# Editing an antibody against an AraC family regulator

The target was an AraC family transcriptional regulator from Desulfosporosinus sp. I2.

Target sequence: MSKYSLIRQFENSLGLSPHQYIINLRVNYAKNLLKGNKSISEIAVESAFYDQSHFIKCFKEYTGVTPKKYKN

Starting antibody Fv, numbered sequentially along each chain: VH: QVQLQQSRAELARPGASVKMSCKASGYTFTDNFMQWVKQRPGQALEWIGYILMKNGKFKNNQKFKDKATLTADKSSSTAYMQLSSLTSDDSAVYYCARKDSDKGYWGQGTTLTVSS VL: DIVLTQSPAILSVTPGDSVSLSCRASQSIGSYLHWYQQRSHESPRLLITYANQRASGIPSRFSGNGSGTDFTLNINSVETEDFGMYFCQQVFILPATFGGGTKLEIK

Co-folded model of the target and the binder:
């Protein structure tokens, strides 16, 4: 099953647009990395964001807080 | 205030390798991404990849996976790109760039000419 | 890879005209699109981030709008320094592809 076929299946279950669903997956992956000791910029790279500001914007959009605030 | 200074133009033969540099000066955060972009004469911009200056982690466009190698020297605030197995298709201007919030910074470009 | 299609390829105008440049994505990218200006023999210059947010120092005659797949860069009352190339870039999914560009030239 392709990545995009799997995304469509989860989108149908969650009621999200395709781009919203992809961002949601990446943000949830980043939440798990925030439990550890990695810096915000390292998490942005590992979560395949374009840059740190892109990561912060997406994270805040989907969680309501910045990655820094979420981490404590 | 931030300036990106790129290394001088390069002339190379097919099959060779070149390594170009991009040095950040002025007030800069080392915890930032350095983007690399290719532009052939009269053509569109092409994203090569980026490197995180802090620790050297990177992402490449798959198209450039075996062509471009990105490295960084945090202590000198310098990013490097090595292009290998050069062909005439590699003749282009190569830019480094970074974005700090709503400010964009671009180097002046390094022109690479590959000719026999 | 996400393809960005810019139109028109060439736009010929007289200073003072108002223009709109189009960028269309092959799939939805939300608002994750940047616009750049490149004058002849110069490096690109960041104009707009995230579809509609002007970068620092960019004149108010530049504005952007759109989301999803259809995006527009607007230039109200074109000035002589505005002639050159305009590129869009999507930053939603790596590789962060660019459009083919629109050349804004004097009529």
């Amino acid at each position: 099953m392709s990545k995009y076929s799997l995304i469509r299946q989860f989108e149908n279950s969650l009621g999200l647009s395709p781009h919203q669903y992809i961002i949601n997956l990446r943000v949830n992956y980043a939440k798990n990395l925030l439990k550890g000791n990695k810096s915000i910029s390292e998490i942005a790279v590992e979560s395949a964001f374009y840059d740190q500001s892109h990561f912060i914007k997406c994270f805040k959009e989907y969680t309501g807080v910045t990655p820094k605030k979420y981490k404590n | 205030q931030v300036q990106l200074q790129q290394s001088r133009a390069e002339l190379a033969r097919p099959g060779a390798s070149v390594k170009m540099s991009c040095k950040a000066s002025g007030y800069t955060f080392t915890d930032n991404f350095m983007q690399w972009v290719k532009q052939r004469p009269g053509q569109a911009l092409e994203w090569i990849g980026y490197i995180l200056m802090k620790n050297g982690k990177f992402k490449n466009n798959q198209k450039f996976k075996d062509k471009a190698t990105l490295t960084a020297d945090k202590s000198s605030s310098t990013a490097y790109m090595q292009l290998s197995s050069l062909t005439s298709d590699d003749s282009a201007v190569y830019y480094c760039a970074r974005k700090d919030s709503d400010k964009g910074y671009w180097g002046q470009g390094t022109t690479l000419t590959v000719s026999s | 890879d996400i393809v960005l299609t810019q139109s028109p390829a060439i736009l010929s105008v007289t200073p003072g005209d108002s223009v709109s440049l189009s960028c269309r994505a092959s799939q939805s990218i939300g608002s994750y699109l940047h616009w750049y200006q490149q004058r002849s023999h110069e490096s690109p210059r960041l104009l707009i981030t995230y579809a509609n947010q002007r970068a620092s120092g960019i004149p108010s005659r530049f504005s952007g709008n759109g989301s999803g797949t259809d995006f527009t860069l607007n230039i109200n009352s074109v000035e002589t320094e505005d002639f050159g190339m305009y590129f869009c870039q999507q930053v939603f999914i790596l590789p962060a592809t660019f459009g083919g560009g629109t050349k804004l030239e004097i009529k």

All structures and binding effects here came from computation, and none was measured.

## Round 1: heavy K57→L

Due to heavy K57→L, the predicted interaction was reinforced. In CDR-H2, the lysine had formed a salt bridge with target E46, whereas leucine rested against target E42. Exposed salt bridges often contribute little because water competes for both charges, which may explain why the trade paid off. Although heavy D31 and light Y50 lost hydrogen bonds to the target, this variant became the working design.

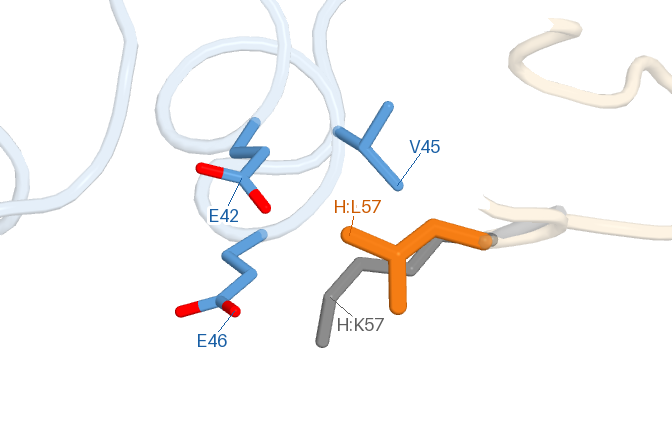
Heavy K57→L beside target E42, V45 and E46, with the old side chain gray, the new one orange and target residues blue. Dashes in these pictures mark polar contacts in a single prediction; the description keeps to bonds found in a majority of the models.

## Round 2: heavy L52→A and light L94→I

Introduced together, heavy L52→A and light L94→I severely compromised the predicted affinity. Heavy L52 in CDR-H2 had covered target S41, E42 and V45, while light L94 in CDR-L3 had lain against target A48 and Y50. The variant could not be placed reliably on the target. Shortening one leucine and reshaping the other may have spoiled the fit, but their effects could not be separated. Both leucines stayed.

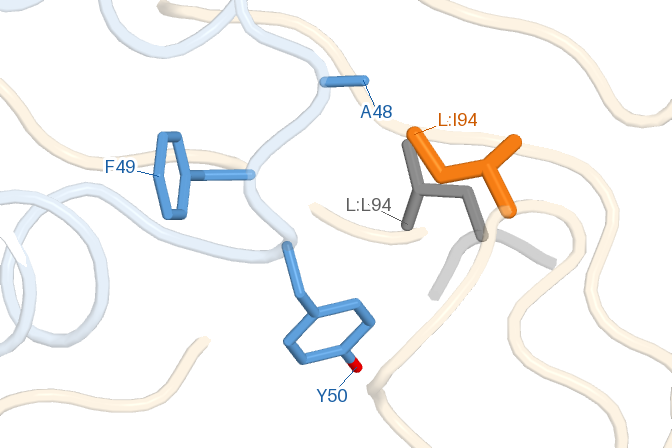
Light L94→I with target A48, F49 and Y50.

## Round 3: light G30→S

Incorporating light G30→S did little to the predicted affinity. The CDR-L1 glycine had only grazed target H19, and serine found no lasting contact. Changes elsewhere may have balanced out: light S28 lost its hydrogen bond to target H19, for example, while heavy D31 regained its bond to target S41. The edit was not kept.

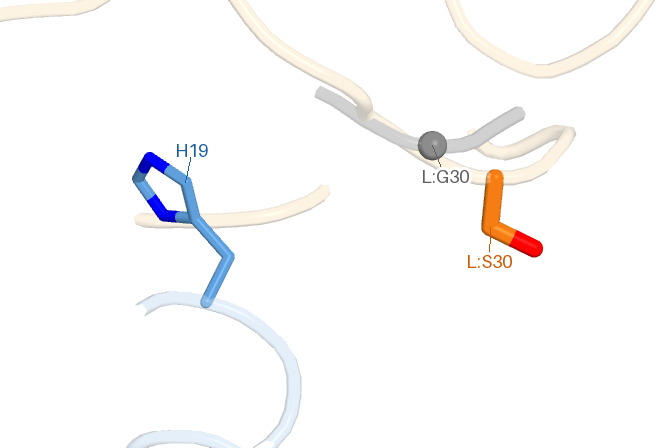
Light G30→S near target H19.

## Round 4: heavy Q35→I

Swapping in heavy Q35→I made a much weaker predicted binder. The CDR-H1 glutamine had both pressed against target Y50 and hydrogen-bonded to its backbone. Isoleucine preserved the packing, but its hydrocarbon side chain could not supply the bond, a likely reason for the drop. Light Y50 also lost its bond to the backbone of target H54. Glutamine stayed.

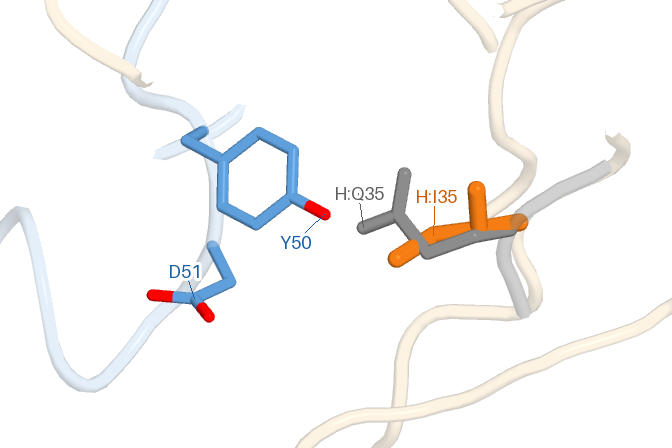
Heavy Q35→I beside target Y50 and D51.

## Round 5: light F92→V

With light F92→V in place, the binder was predicted to roughly match the working design. This CDR-L3 position lost touch with target I22 but still met H19 and I23, and its backbone still hydrogen-bonded to target R26. The aromatic ring therefore seemed dispensable, though the working design kept it.

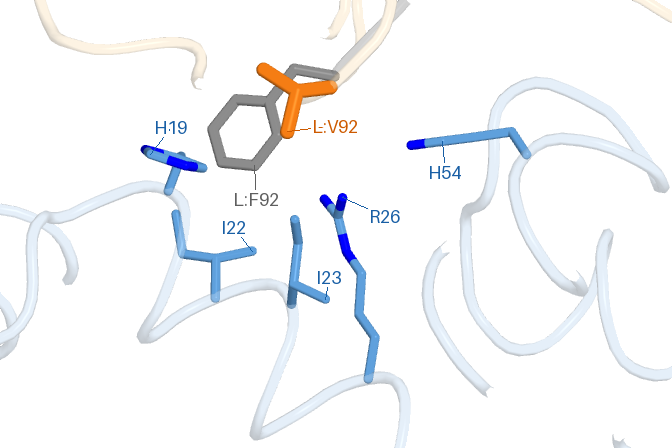
Light F92→V among target H19, I22, I23, R26 and H54.

## Round 6: light L94→V

Judged against the working design, the light L94→V variant's predicted hold was far looser. Leucine had reached target A48 and Y50, and with valine no dependable binding arrangement emerged. Valine, like the isoleucine of round 2, branches right next to the backbone, a shape that may suit this site poorly. The edit was discarded.

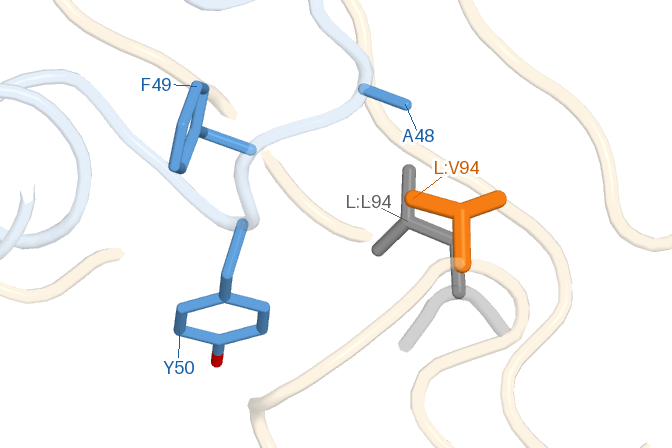
Light L94→V with target A48, F49 and Y50.

## Round 7: light Y50→K and light V91→L

Due to light Y50→K and light V91→L, the modelled interaction was badly undermined. Light Y50 in CDR-L2 had leaned on target H54 and K57 and bonded to the H54 backbone. Light V91 in CDR-L3 had touched target Y50 and bonded through its own backbone to target H54. The new complex was too uncertain to interpret. Lysine might have been repelled by target K57, or leucine might have fitted poorly. Neither was kept.

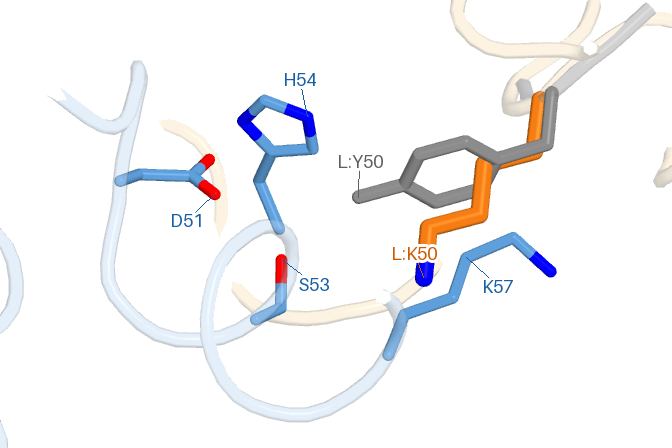
Light Y50→K, laid onto the earlier design's pose, with target D51, S53, H54 and K57.

## Round 8: heavy L52→F and heavy N55→L

Introduced into CDR-H2, heavy L52→F and heavy N55→L gave a greatly compromised predicted affinity. No trustworthy placement showed their new contacts. Leucine could not reproduce the asparagine's hydrogen bond to target E42, and phenylalanine may have been too bulky beside target S41, E42 and V45. The pair was dropped.

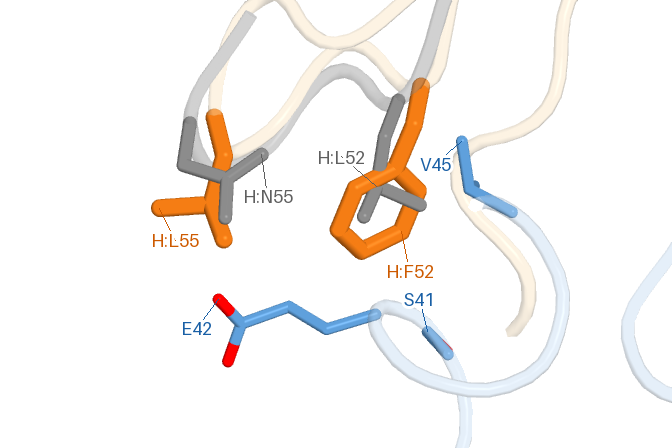
Heavy L52→F and heavy N55→L with target S41, E42 and V45.

## Round 9: heavy K54→E and light V91→I

Incorporating heavy K54→E and light V91→I boosted the predicted affinity. In CDR-H2, glutamate preserved the lysine's hydrogen bond to target S39 but gave up its contact with E42. Isoleucine retained valine's contacts and, being a carbon larger, also nestled against target H54. Heavy D31 gained a hydrogen bond to the backbone of target Q52, and light Y50 to target S53. Fuller packing was a plausible cause, though neither edit was tested alone. Both entered the working design.

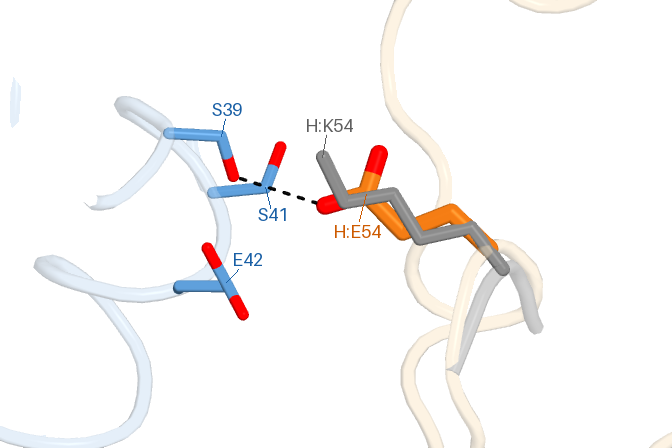
Heavy K54→E beside target S39, S41 and E42.

## Round 10: heavy S101→G

Swapping in heavy S101→G left predicted binding about level with the working design. Neither residue made a persistent target contact from this CDR-H3 position, so there was probably little to gain or lose. Serine stayed.

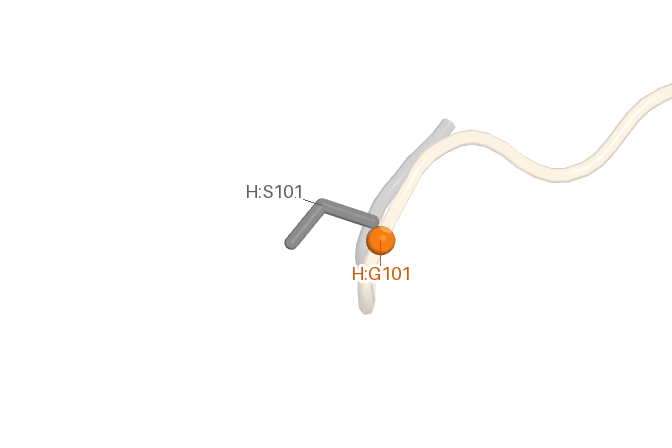
Heavy S101→G, with no target residue close enough to draw.

## Round 11: light I29→V and light L94→F

With light I29→V and light L94→F in place, the binder was predicted to underperform the working design. Valine lost a faint CDR-L1 contact with target H19. Phenylalanine reached target F49 as well as A48 and Y50, but heavy Y50 lost its hydrogen bond to the target F49 backbone and its contact with target Y50. The larger ring may have crowded its neighbours, although the valine could also have contributed. Both edits were set aside.

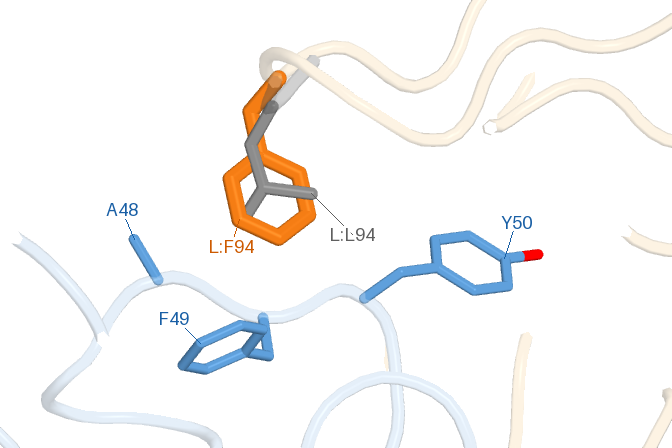
Light L94→F with target A48, F49 and Y50.

## Round 12: heavy F33→T

Compared with the working design, the heavy F33→T variant had a far looser predicted hold. The CDR-H1 phenylalanine had spanned target S41, V45, Y50, D51 and Q52, whereas threonine merely brushed V45 and D51. A small polar side chain apparently could not replace the ring's broad surface, and phenylalanine stayed.

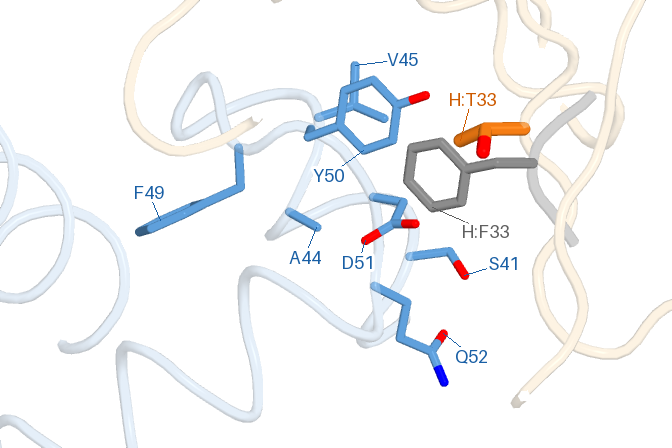
Heavy F33→T among target S41, A44, V45, F49, Y50, D51 and Q52.

## Round 13: heavy N55→K

After heavy N55→K, the predicted strength of the interaction was essentially undisturbed. Asparagine's hydrogen bond to target E42 gave way to simple packing, with no salt bridge despite the opposite charges. Heavy E54 also lost its bond to target S39. General attraction to this acidic patch may have offset the losses. The edit was not adopted.

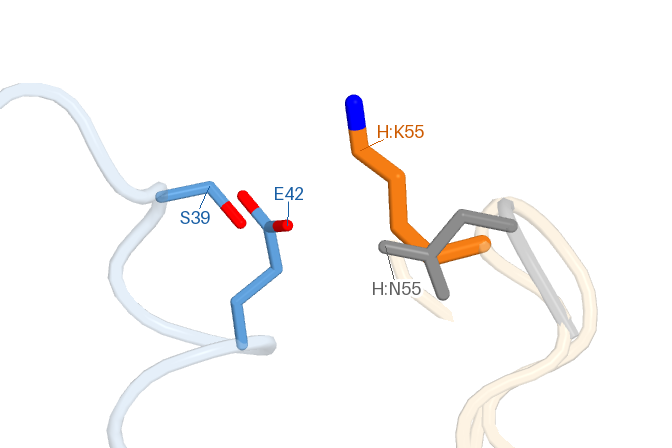
Heavy N55→K near target S39 and E42.

## Round 14: heavy F58→T and heavy S101→G

Introduced into the binder, heavy F58→T and heavy S101→G left the predicted affinity roughly conserved. Either residue at heavy 58 in CDR-H2 only skimmed target V45, and heavy 101 again had no stable partner. Unlike the ring of heavy F33, this one seemed to do little at the interface. Neither edit was carried forward.

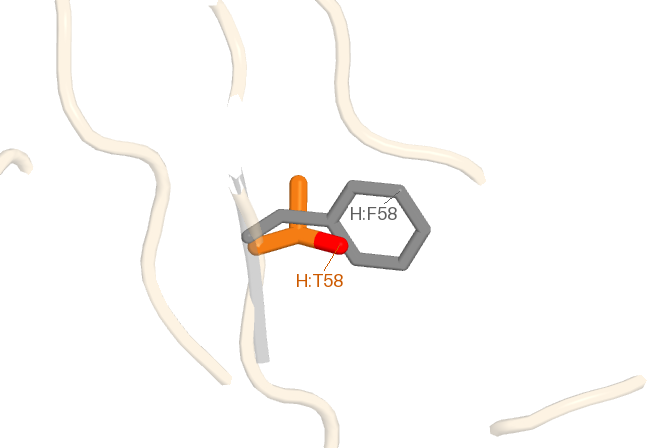
Heavy F58→T, with no target residue near enough to show.

## Round 15: heavy K99→V and light Y32→E

Incorporating heavy K99→V and light Y32→E raised the predicted affinity. In CDR-H3, valine surrendered the lysine's salt bridge to target D51 and hydrogen bond to S53, scarcely reaching D51. In CDR-L1, tyrosine had lain against target I23, H54, K57 and C58 and bonded to E61. Glutamate instead hydrogen-bonded to target H19 and H54 while staying against H54.

Histidines can be good partners for a carboxylate, and removing the lysine may have spared the cost of stripping water from its charge. Still, light S28 and light Y50 also lost hydrogen bonds, so the contacts did not fully explain the gain. The edits joined the working design as a pair, their separate effects unknown.

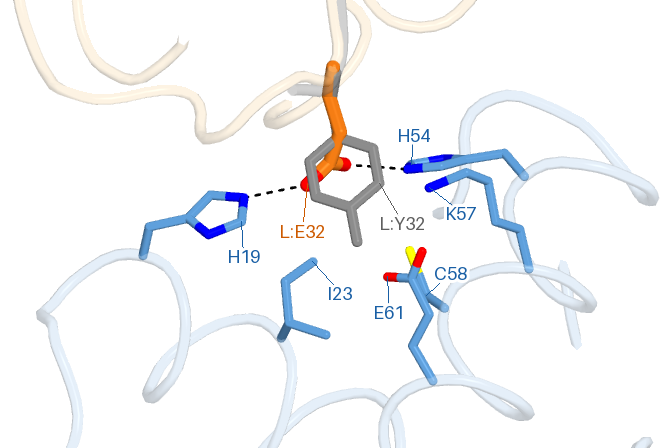
Light Y32→E among target H19, I23, H54, K57, C58 and E61.

## Round 16: light G30→S and light I91→V

Swapping in light G30→S and light I91→V produced a weaker predicted binder. Serine made fuller contact with target H19, while valine kept target Y50 but no longer reached H54. Since the serine had made little difference in round 3, the shorter side chain at light 91 was the likelier cause, though the surroundings had since changed. Neither edit was kept.

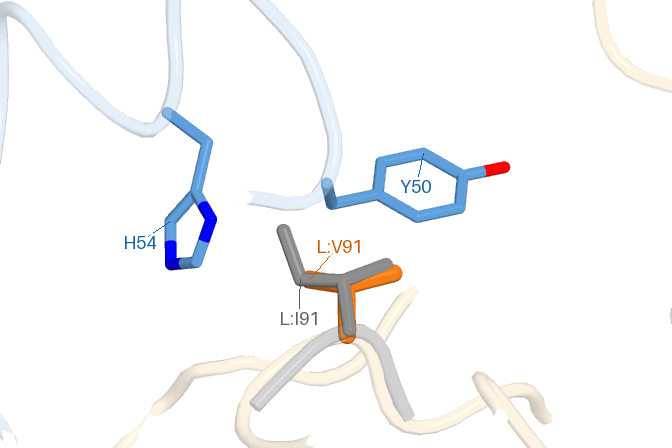
Light I91→V beside target Y50 and H54.

## Round 17: heavy L52→F

With heavy L52→F in place, the binder was predicted to fall short of the working design. Phenylalanine still met target S41 and E42 but lost V45. Heavy F33 also lost contact with target A44 and Y50, and heavy E54 its bond to target S39, suggesting that the ring disturbed a close fit. Leucine stayed.

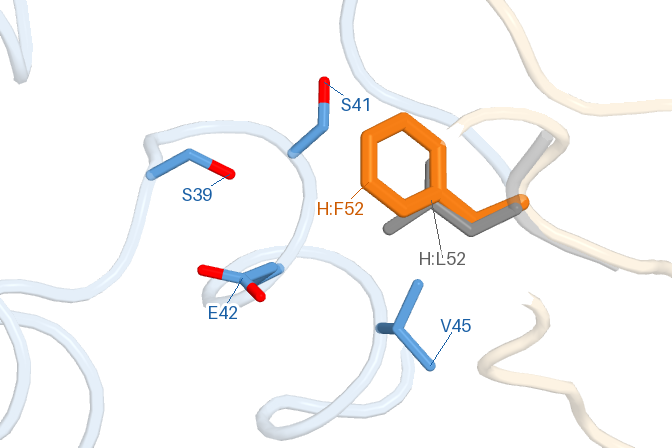
Heavy L52→F with target S39, S41, E42 and V45.

## The final design

The best design was the one from round 15, predicted to bind far better than the start and with a confidently modelled interface. It carried heavy K54→E, K57→L and K99→V, together with light Y32→E and V91→I.

Final sequence: VH: QVQLQQSRAELARPGASVKMSCKASGYTFTDNFMQWVKQRPGQALEWIGYILMENGLFKNNQKFKDKATLTADKSSSTAYMQLSSLTSDDSAVYYCARVDSDKGYWGQGTTLTVSS VL: DIVLTQSPAILSVTPGDSVSLSCRASQSIGSELHWYQQRSHESPRLLITYANQRASGIPSRFSGNGSGTDFTLNINSVETEDFGMYFCQQIFILPATFGGGTKLEIK

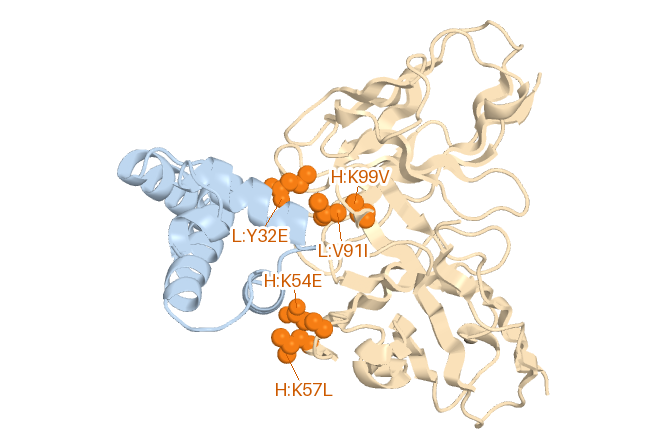
The whole final complex, with the target pale blue, the binder pale orange and side chains that differ from the start as orange spheres.

## What this target wants from a binder

The predictions favored a close fit around target Y50 and V45. The clearest preferences were a broad aromatic ring at heavy 33, a glutamine at heavy 35 to bond with the target backbone, and leucines at heavy 52 and light 94. Heavy Y50 and light Q89 and A96 also surrounded target Y50, but were never edited. Near target E42, leucine at heavy 57 was preferred to a salt-bridging lysine.

Around target H54 and H19, the predictions favored isoleucine at light 91 for packing and glutamate at light 32 for hydrogen bonding. These arrived with heavy E54 and heavy V99 respectively, so the evidence supported them as pairs. Light 92 and heavy 58 and 101 tolerated smaller residues, and heavy 55 accepted lysine, all without clear benefit.

The predictions argued against shrinking heavy F33, removing the polar group of heavy Q35, or replacing heavy L52 or light L94 with side chains of a different size or branching. At those leucines, being hydrophobic was not enough, and shape appeared to decide the fit.